A tyrosine that follows an aspartate and two prolines in a loop is the most distinctive residue of this site on RsmD, a 16S rRNA (guanine(966)-N(2))-methyltransferase from Bacteroidota. The binder is a 68-residue minibinder. All structures and changes in binding are computed, and none is confirmed by experiment.

Target sequence: MRIISGKFGGRRLTPPGKIPARPTTDKAKEALFNILVNRYDLAGLQVLDLFAGTGNISFEFISRGCPGVVAVERNFSSVSFMNQVKEELQVSELQVVRADVFRFLKTDTGRYDLIFADPPYDLHNFTDIVYTVFERKMLKKNGCLIVEHSNLVNTGNLPGFREKRQYGQSGFSFFEDASEDHVQDHE

Starting binder sequence: QPDRRLSEEQRARIRRYYEEARRLYREMGPEILNSPEFNRFAWYVHNLWKEGYLSEEELRELYREFVQ

A model of the two together, with the target as the first chain:
Amino acid sequence: MRIISGKFGGRRLTPPGKIPARPTTDKAKEALFNILVNRYDLAGLQVLDLFAGTGNISFEFISRGCPGVVAVERNFSSVSFMNQVKEELQVSELQVVRADVFRFLKTDTGRYDLIFADPPYDLHNFTDIVYTVFERKMLKKNGCLIVEHSNLVNTGNLPGFREKRQYGQSGFSFFEDASEDHVQDHE
Amino acid sequence: QPDRRLSEEQRARIRRYYEEARRLYREMGPEILNSPEFNRFAWYVHNLWKEGYLSEEELRELYREFVQ
């Protein structure tokens, strides 16, 4: 995987038994972060990265100045790699949590400006993530849940849906808990 | 070419999910694209592609019957 921009931009991170991320994956990540920097000051955000893998998204946030990232991953080798990179880069901004994401979501007490999820499974698991995040009030005011999925997956009927953006084979769906922040909707 | 080799378990799961999604597509048409069965298939192969187990060409081939 490659960090695209920020203080670690251009650095390649190669997990054991993995090959560097493909150009289309890098392009999808670049497109996602172009959206995010236009909407947020990343230096002010608390971020949760669900199904973090080897930290592709987590390290990009940190490289771009995000002061706090919690990365949740159950796979030991992926967690070990993230911790190795955390030490090599000396980034205390990253907290790596080895856990099942669904159990983490039921017990976590944190509140986040952005929650990113790249679930390895079907829409059923995706729906549970969206439902739990809203039920547990895990987003801060004006916070956003972002889910990466196949471009062919439709998400427009899910609660809190705002938009879907697509880049190559990847789709990113944006969800907001809008129940508390509708003052600007007055005509 | 993919950067990594699929295991026997991964190949069997692709086949199982693909055949289930394909069967439902023949029965229901494009409505399957919102179903749990299609999403399970689509997300599994999407993640395999992201991790380097599938080329973009192989991923597009797996999706070909579902894209109209």
């Amino acid at each position: 995987m490659r960090i695209i921009s920020g203080k670690f931009g251009g650095r390649r991170l190669t997990p054991p038994g993995k090959i560097p991320a493909r150009p289309t994956t890098d392009k999808a990540k670049e497109a996602l972060f172009n959206i995010l920097v236009n909407r947020y000051d990343l230096a002010g955000l608390q971020v949760l990265d669900l199904f973090a893998g080897t930290g592709n998204i987590s390290f990009e946030f940190i490289s771009r100045g995000c002061p706090g990232v919690v990365a949740v991953e159950r796979n030991f080798s992926s967690v070990s790699f993230m911790n190795q990179v955390k030490e090599e880069l000396q980034v205390s901004e990253l907290q790596v949590v080895r856990a099942d994401v669904f159990r983490f979501l039921k017990t976590d007490t944190g509140r986040y400006d952005l929650i990113f999820a790249d679930p390895p499974y079907d829409l059923h698991n995706f729906t549970d993530i969206v439902y739990t995040v809203f039920e547990r009030k895990m987003l801060k005011k004006n916070g956003c849940l972002i889910v990466e999925h196949s471009n062919l997956v439709n998400t427009g009927n899910l609660p809190g849906f705002r938009e879907k953006r697509q880049y190559g084979q990847s789709g990113f769906s944006f969800f907001e808990d809008a129940s508390e922040d509708h003052v600007q909707d007055h005509e | 070419q993919p950067d990594r080799r699929l295991s026997e378990e991964q190949r069997a799961r692709i086949r199982r999910y693909y055949e289930e999604a394909r069967r439902l597509y023949r029965e229901m048409g494009p409505e399957i694209l919102n179903s749990p069965e299609f999403n399970r298939f689509a997300w599994y192969v999407h993640n395999l592609w992201k991790e380097g187990y599938l080329s973009e060409e192989e991923l597009r081939e797996l999706y070909r019957e579902f894209v109209q």

The binder's third helix makes most of the initial contact, facing the target's Asp118–Tyr121 loop and the strand residues Glu148–Ser150 and Ser170. Each variant is compared with the incumbent, the best design up to that point. Mutations are always in the binder.

## Variant 1

Introducing K50P/Y63K lowers the binder's predicted affinity. In the incumbent, Lys50 forms salt bridges with target Asp118 and Glu148, while Tyr63 hydrogen-bonds to Ser150 and rests against Leu152. The variant cannot be placed reliably. Proline removes the charge and may distort the third helix, and lysine lacks the tyrosine ring, so either mutation could be responsible.

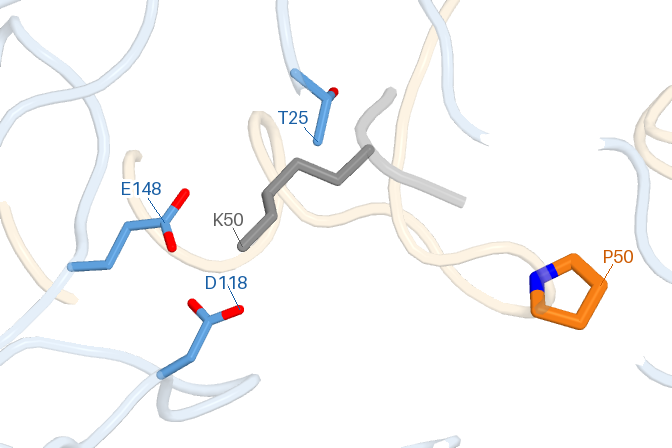
K50P overlaid on the incumbent's pose near target Thr25, Asp118 and Glu148, with the old side chain gray, the new one orange and target residues blue. Dashes in these pictures mark polar contacts in a single prediction; the description keeps to bonds found in a majority of the models.

## Variant 2

The predicted outcome for W43Q/W49D, relative to the incumbent, is a loss. Binder Trp43 lies against target Pro119, Tyr121, Asp122, Phe126, His149 and Val153. Trp49 contacts Thr24 and Gln169 and makes a backbone hydrogen bond to Arg22. No dependable complex emerges, plausibly because smaller polar side chains cannot replace the broad surfaces of these rings.

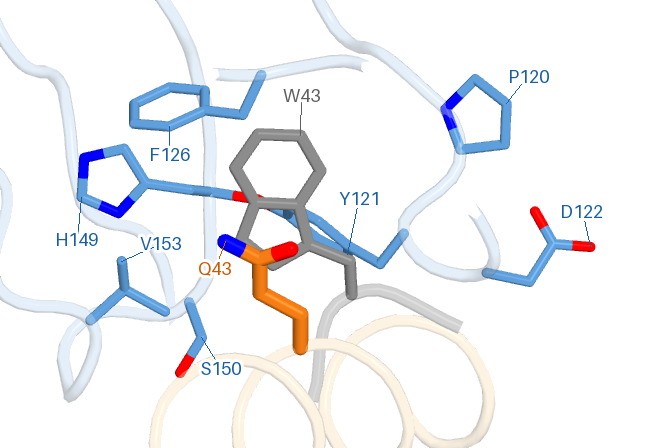
W43Q with target residues including Tyr121, Phe126 and His149.

## Variant 3

Modelled binding after L33W/F38L/L59F/R60H is worse than the incumbent's. Beforehand, binder Phe38 sits against target Leu152 and Leu59 against Gln169, whereas Leu33 and Arg60 only graze the target. The new pose is uncertain. Losing the ring beside Leu152 or adding bulk beside Gln169 could disturb the fit, but the effects cannot be separated.

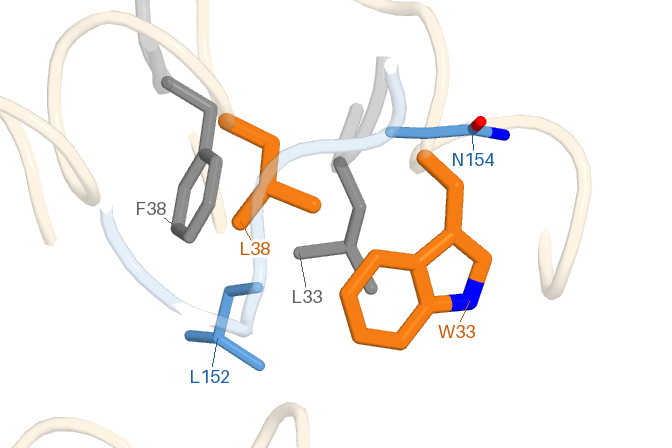
L33W and F38L with target Leu152 and Asn154.

## Variant 4

Introducing N39S/R40K leaves predicted affinity about the same, and the incumbent stays. Binder Asn39 touches target Leu123, a contact that the shorter serine gives up. Neither arginine nor lysine at position 40 engages the target consistently. The Leu123 contact therefore appears to contribute little.

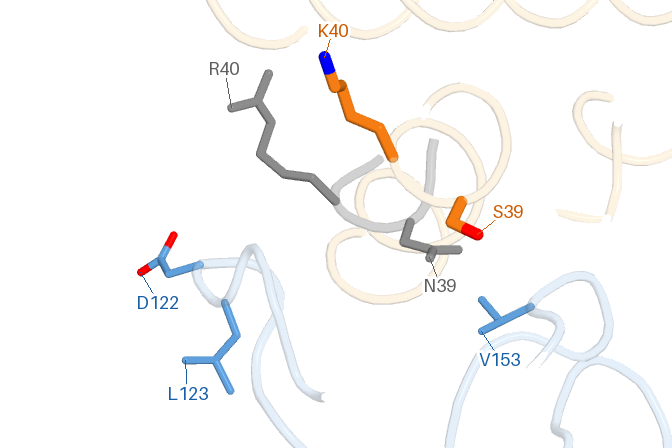
N39S and R40K with target Asp122, Leu123 and Val153.

## Variant 5

For R4Y/R13L, the computed outcome is a wash. Binder Arg4 hydrogen-bonds to the backbone of target Gly17 but lies near the like charge of Lys18. Tyr4 removes that pairing, hydrogen-bonds to both backbones and lies along Gly17–Ile19, while binder Glu51 gains a salt bridge with Lys18. Leu13 loses a marginal contact with target Tyr121. The richer contacts do not explain the unchanged result, and neither mutation is kept.

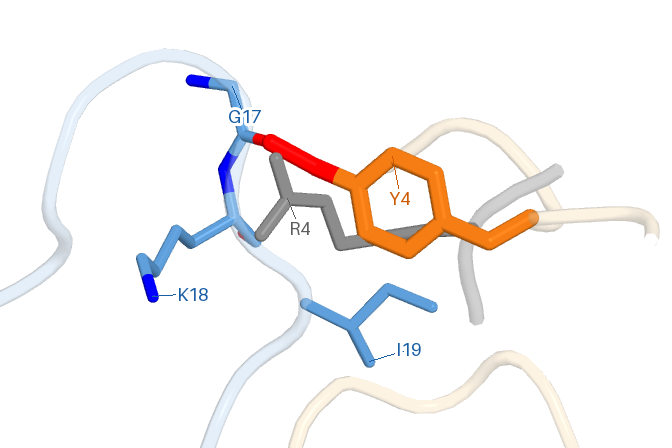
R4Y with target Gly17, Lys18 and Ile19.

## Variant 6

Binding after R13K/L33H/A42T/W49V is expected to be weaker than the incumbent's. Binder Arg13, Leu33 and Ala42 make only glancing contacts, so Trp49, against target Thr24 and Gln169, is the main interface residue altered. The variant's placement is unresolved. Valine has far less reach than tryptophan and is less suited to a helix, which may account for part of the decline.

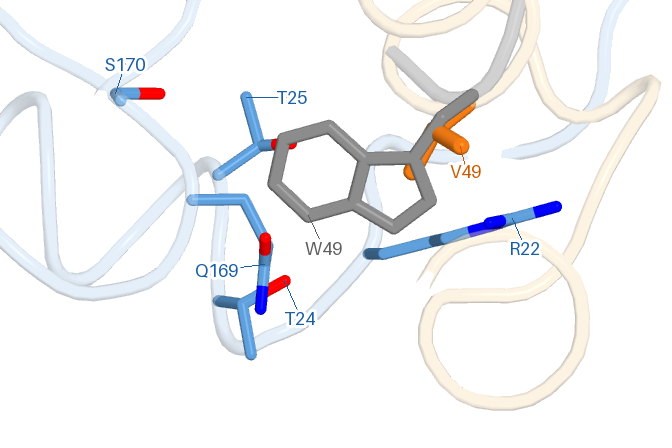
W49V overlaid on the incumbent's pose near target Arg22, Thr24 and Gln169.

## Variant 7

Introducing N39L/A42Y/G52E/L54D reduces predicted affinity. In the incumbent, the backbones of binder Gly52 and Leu54 hydrogen-bond to target Arg22, Asn39 meets Leu123, and Ala42 just reaches Ser150 and Val153. No trustworthy pose is obtained. Acidic side chains might seem suited to Arg22, but replacing glycine and leucine may reshape the loop that binds it. Tyr42 may also crowd the interface.

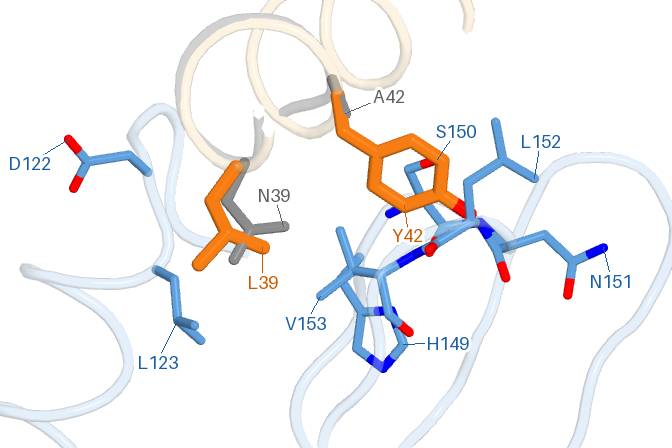
N39L and A42Y overlaid on the incumbent's pose near target Leu123, Ser150 and Val153.

## Variant 8

Against the incumbent, P36N/S55E gives no clear change in predicted binding and is not retained. Binder Glu55 turns serine's faint contact with target Arg22 into a salt bridge, and Asn36 newly brushes Leu123. Elsewhere, binder Tyr63 gains contact with Asn151, while Val67 leaves Leu152. These shifts may cancel, or the peripheral salt bridge may barely repay the cost of shedding water.

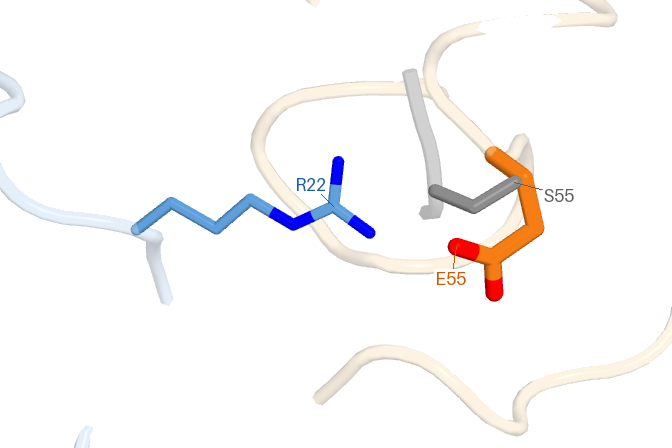
S55E with target Arg22.

## Variant 9

Modelled binding after N39Y/A42G is on par with the incumbent's, and the pair is not carried forward. The mutations replace binder Asn39, beside target Leu123, and remove the Ala42 methyl group near Ser150 and Val153. The variant's pose is unreliable, so the tie is doubtful and has no explanation in the contacts.

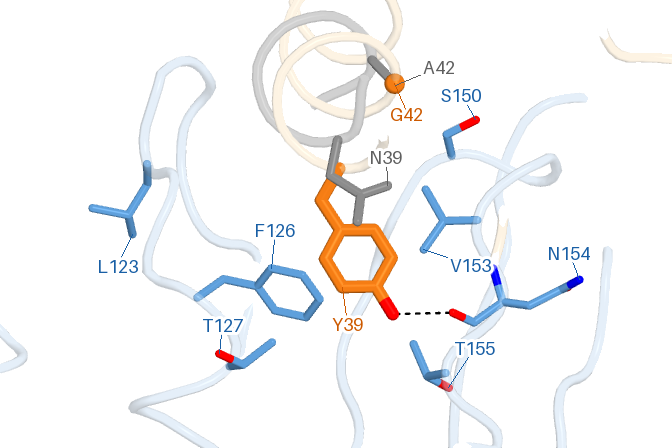
N39Y and A42G with target residues including Leu123, Ser150 and Val153.

## Variant 10

Introducing Y44F/H46W raises predicted affinity, making this variant the incumbent. Binder His46 rests on target His149, Ser150 and Ser170. Trp46 keeps those contacts, extends to Glu148 and Gln169, and hydrogen-bonds to Ser170 and the Gln169 backbone. Position 44 has no persistent target contact before or after. The larger indole, which combines a flat face with a hydrogen-bond donor, is the likelier source of the gain, although it is not tested alone.

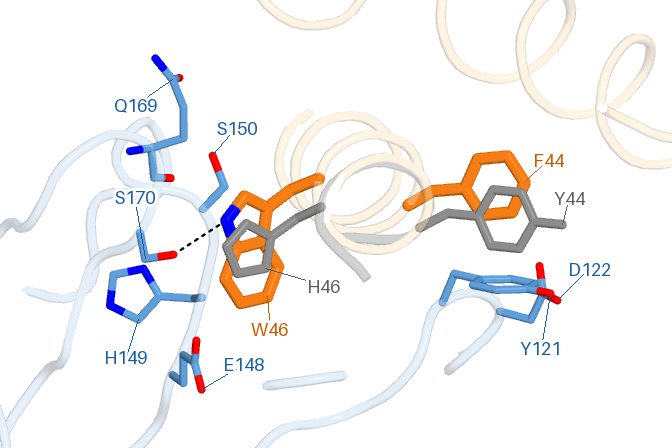
H46W and Y44F with target residues including Glu148, His149, Gln169 and Ser170.

## Variant 11

The computed outcome for F44V/E51A is a loss relative to the incumbent. Binder Phe44 has no stable target contact, and Glu51 only skims Arg22, so the existing contacts do not explain the result. The new complex is poorly defined. A β-branched valine might weaken the third helix or its packing within the binder.

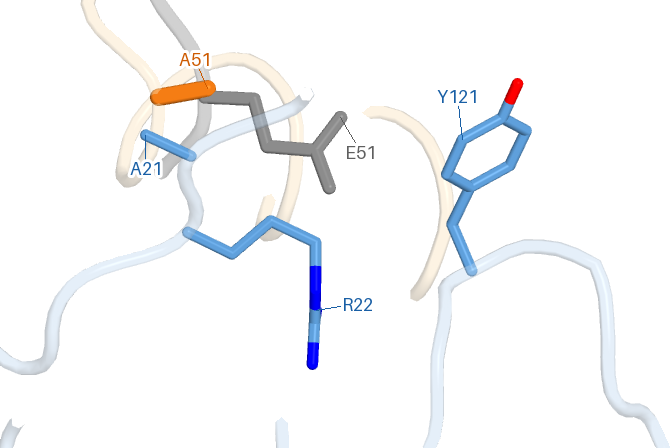
E51A with target Ala21, Arg22 and Tyr121.

## Variant 12

Predicted binding after R4F/N47A is far better than the incumbent's, and both mutations are kept. Binder Phe4 settles against target Pro20, where arginine had only grazed Ile19. Ala47 contacts target Tyr121, whereas asparagine lay against Pro120. Binder Gln10 also gains packing and a hydrogen bond with Tyr121, and Asn39 hydrogen-bonds to the Asn154 backbone. Binder Asn34 loses its packing against Asn154, as does Trp43 against Val153.

The small alanine may let the target tyrosine nestle against the helix, while phenylalanine offers Pro20 a nonpolar face. Neither mutation can be credited alone.

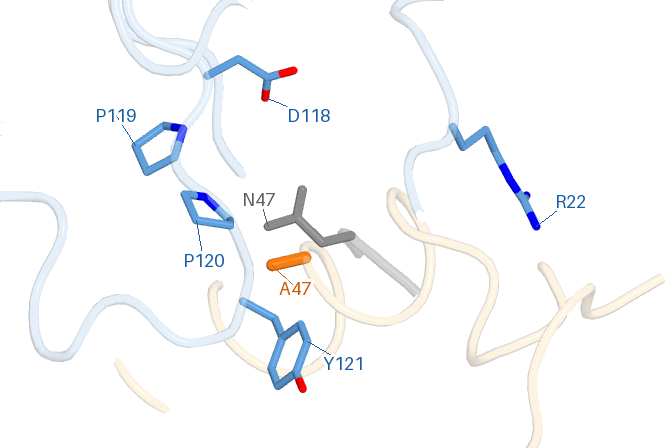
N47A with target residues including Pro119, Pro120 and Tyr121.

## Variant 13

Introducing W49M/E51I sharply lowers predicted affinity. In the current incumbent, binder Trp49 lies against target Gln169, and Glu51 contacts Pro120 and hydrogen-bonds to the Tyr121 backbone. The variant has no well-supported pose. Flexible methionine may be a poor substitute for the indole, and branched isoleucine may fit badly beside the target loop.

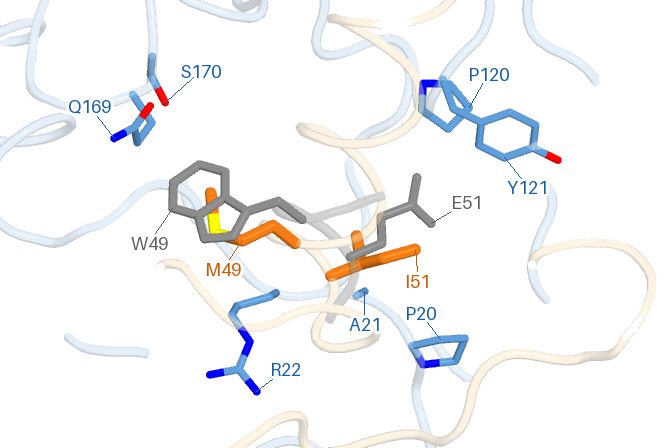
E51I and W49M with target residues including Pro120, Tyr121 and Gln169.

## Variant 14

For L48R/E51L/Y53H/L59F, the modelled outcome is a large loss. Binder Leu48 and Tyr53 both press against target Tyr121, with Glu51 bonded to its backbone, while Leu59 meets Gln169. The variant's position cannot be established. Arginine and histidine make the surroundings of the target tyrosine more polar, a plausible cost, though Leu51 and Phe59 may contribute.

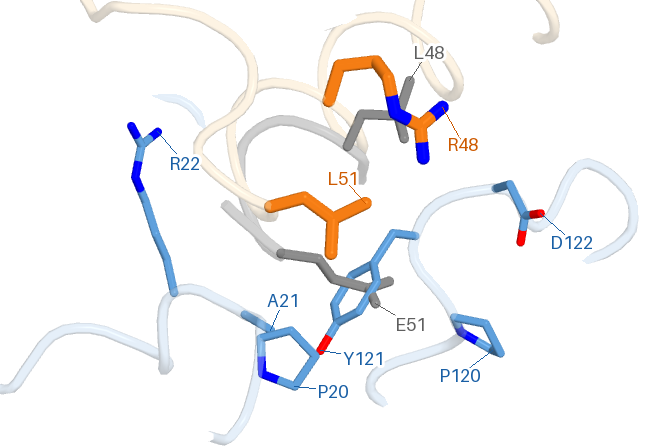
E51L and L48R with target residues including Pro120, Tyr121 and Asp122.

## Variant 15

Binding after L33Q/W43F/E51A/E58Q is predicted to exceed the incumbent's, and all four mutations are adopted. Binder Phe43 keeps tryptophan's contacts with target Pro119, Phe126 and His149 but releases Pro120, Tyr121 and Leu123. Ala51 trades glutamate's Pro120 contact and backbone hydrogen bond for packing against Tyr121. Gln33 only brushes Asn154, position 58 remains out of contact, and binder Gln10 loses its hold on Tyr121.

Smaller side chains may allow a more comfortable fit around the target loop, but no single cause is isolated. E51A also appears in variant 11, so that loss probably reflects F44V or the different background.

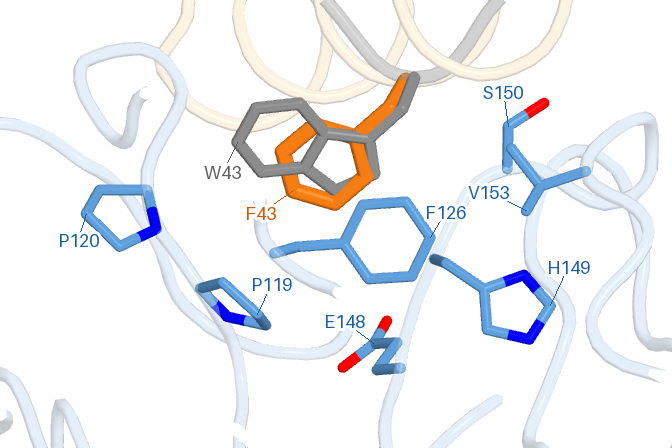
W43F with target residues including Pro119, Phe126 and His149.

## Variant 16

Introducing L48H/W49V greatly reduces predicted affinity. Binder Leu48 supplies a nonpolar surface for target Tyr121, and Trp49 covers Gln169. With both replaced, no credible pose is found. Every variant that alters either position fares worse, suggesting that both side chains matter, although each is changed only alongside other residues.

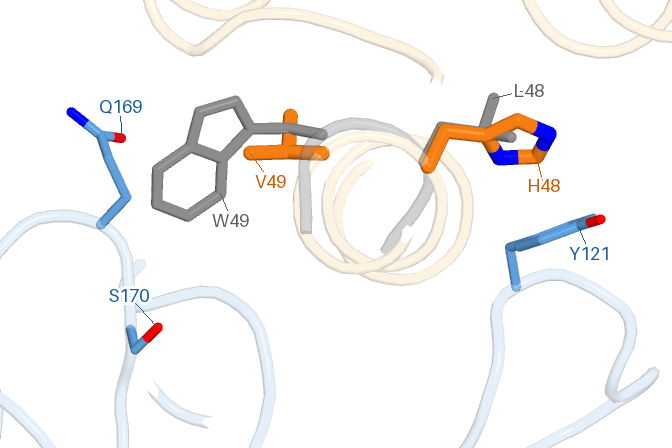
W49V and L48H overlaid on the incumbent's pose near target Tyr121, Gln169 and Ser170.

## Final design and site preferences

The best design is variant 15, which carries R4F/L33Q/W43F/Y44F/H46W/N47A/E51A/E58Q. Its predicted binding is far better than the starting design's, and its interface is modelled with confidence.

Final binder sequence: QPDFRLSEEQRARIRRYYEEARRLYREMGPEIQNSPEFNRFAFFVWALWKAGYLSEEQLRELYREFVQ

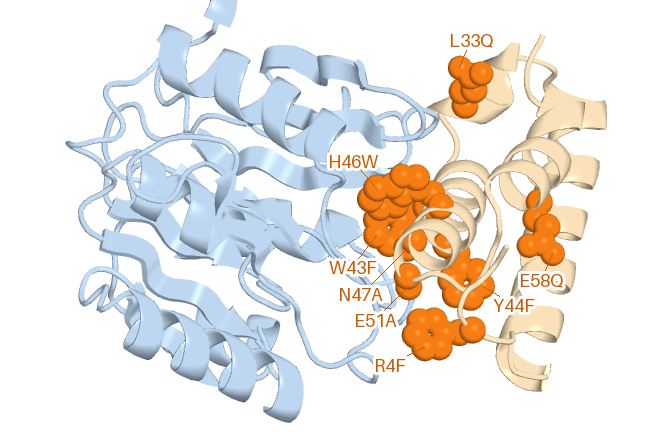
The final complex, with the target pale blue, the binder pale orange and side chains that differ from the start as orange spheres.

The predictions favor a largely nonpolar cradle for target Tyr121, built from small alanines at binder positions 47 and 51 together with Phe44, Leu48 and Tyr53. They also favor an aromatic ring at 43 against Pro119, Phe126 and His149, where phenylalanine suffices. Tryptophan suits position 46, spanning Glu148–Ser150 and hydrogen-bonding to Gln169 and Ser170, and position 49, beside Gln169.

The favored design retains a positive Lys50 opposite target Asp118 and Glu148. At its edges, binder Phe4 meets Pro20, Leu59 meets Gln169, and Phe38, Tyr63 and Val67 meet Leu152, while Asn34 and Asn39 hydrogen-bond to Asn154.

Because mutations are only tested in groups, the cautions are inferences. The predictions disfavor replacing Trp49, putting proline at 50 or glutamine at 43, and placing polar residues at 48 or large aliphatic ones at 51. Extra peripheral salt bridges, to target Lys18 or Arg22, bring no clear predicted benefit.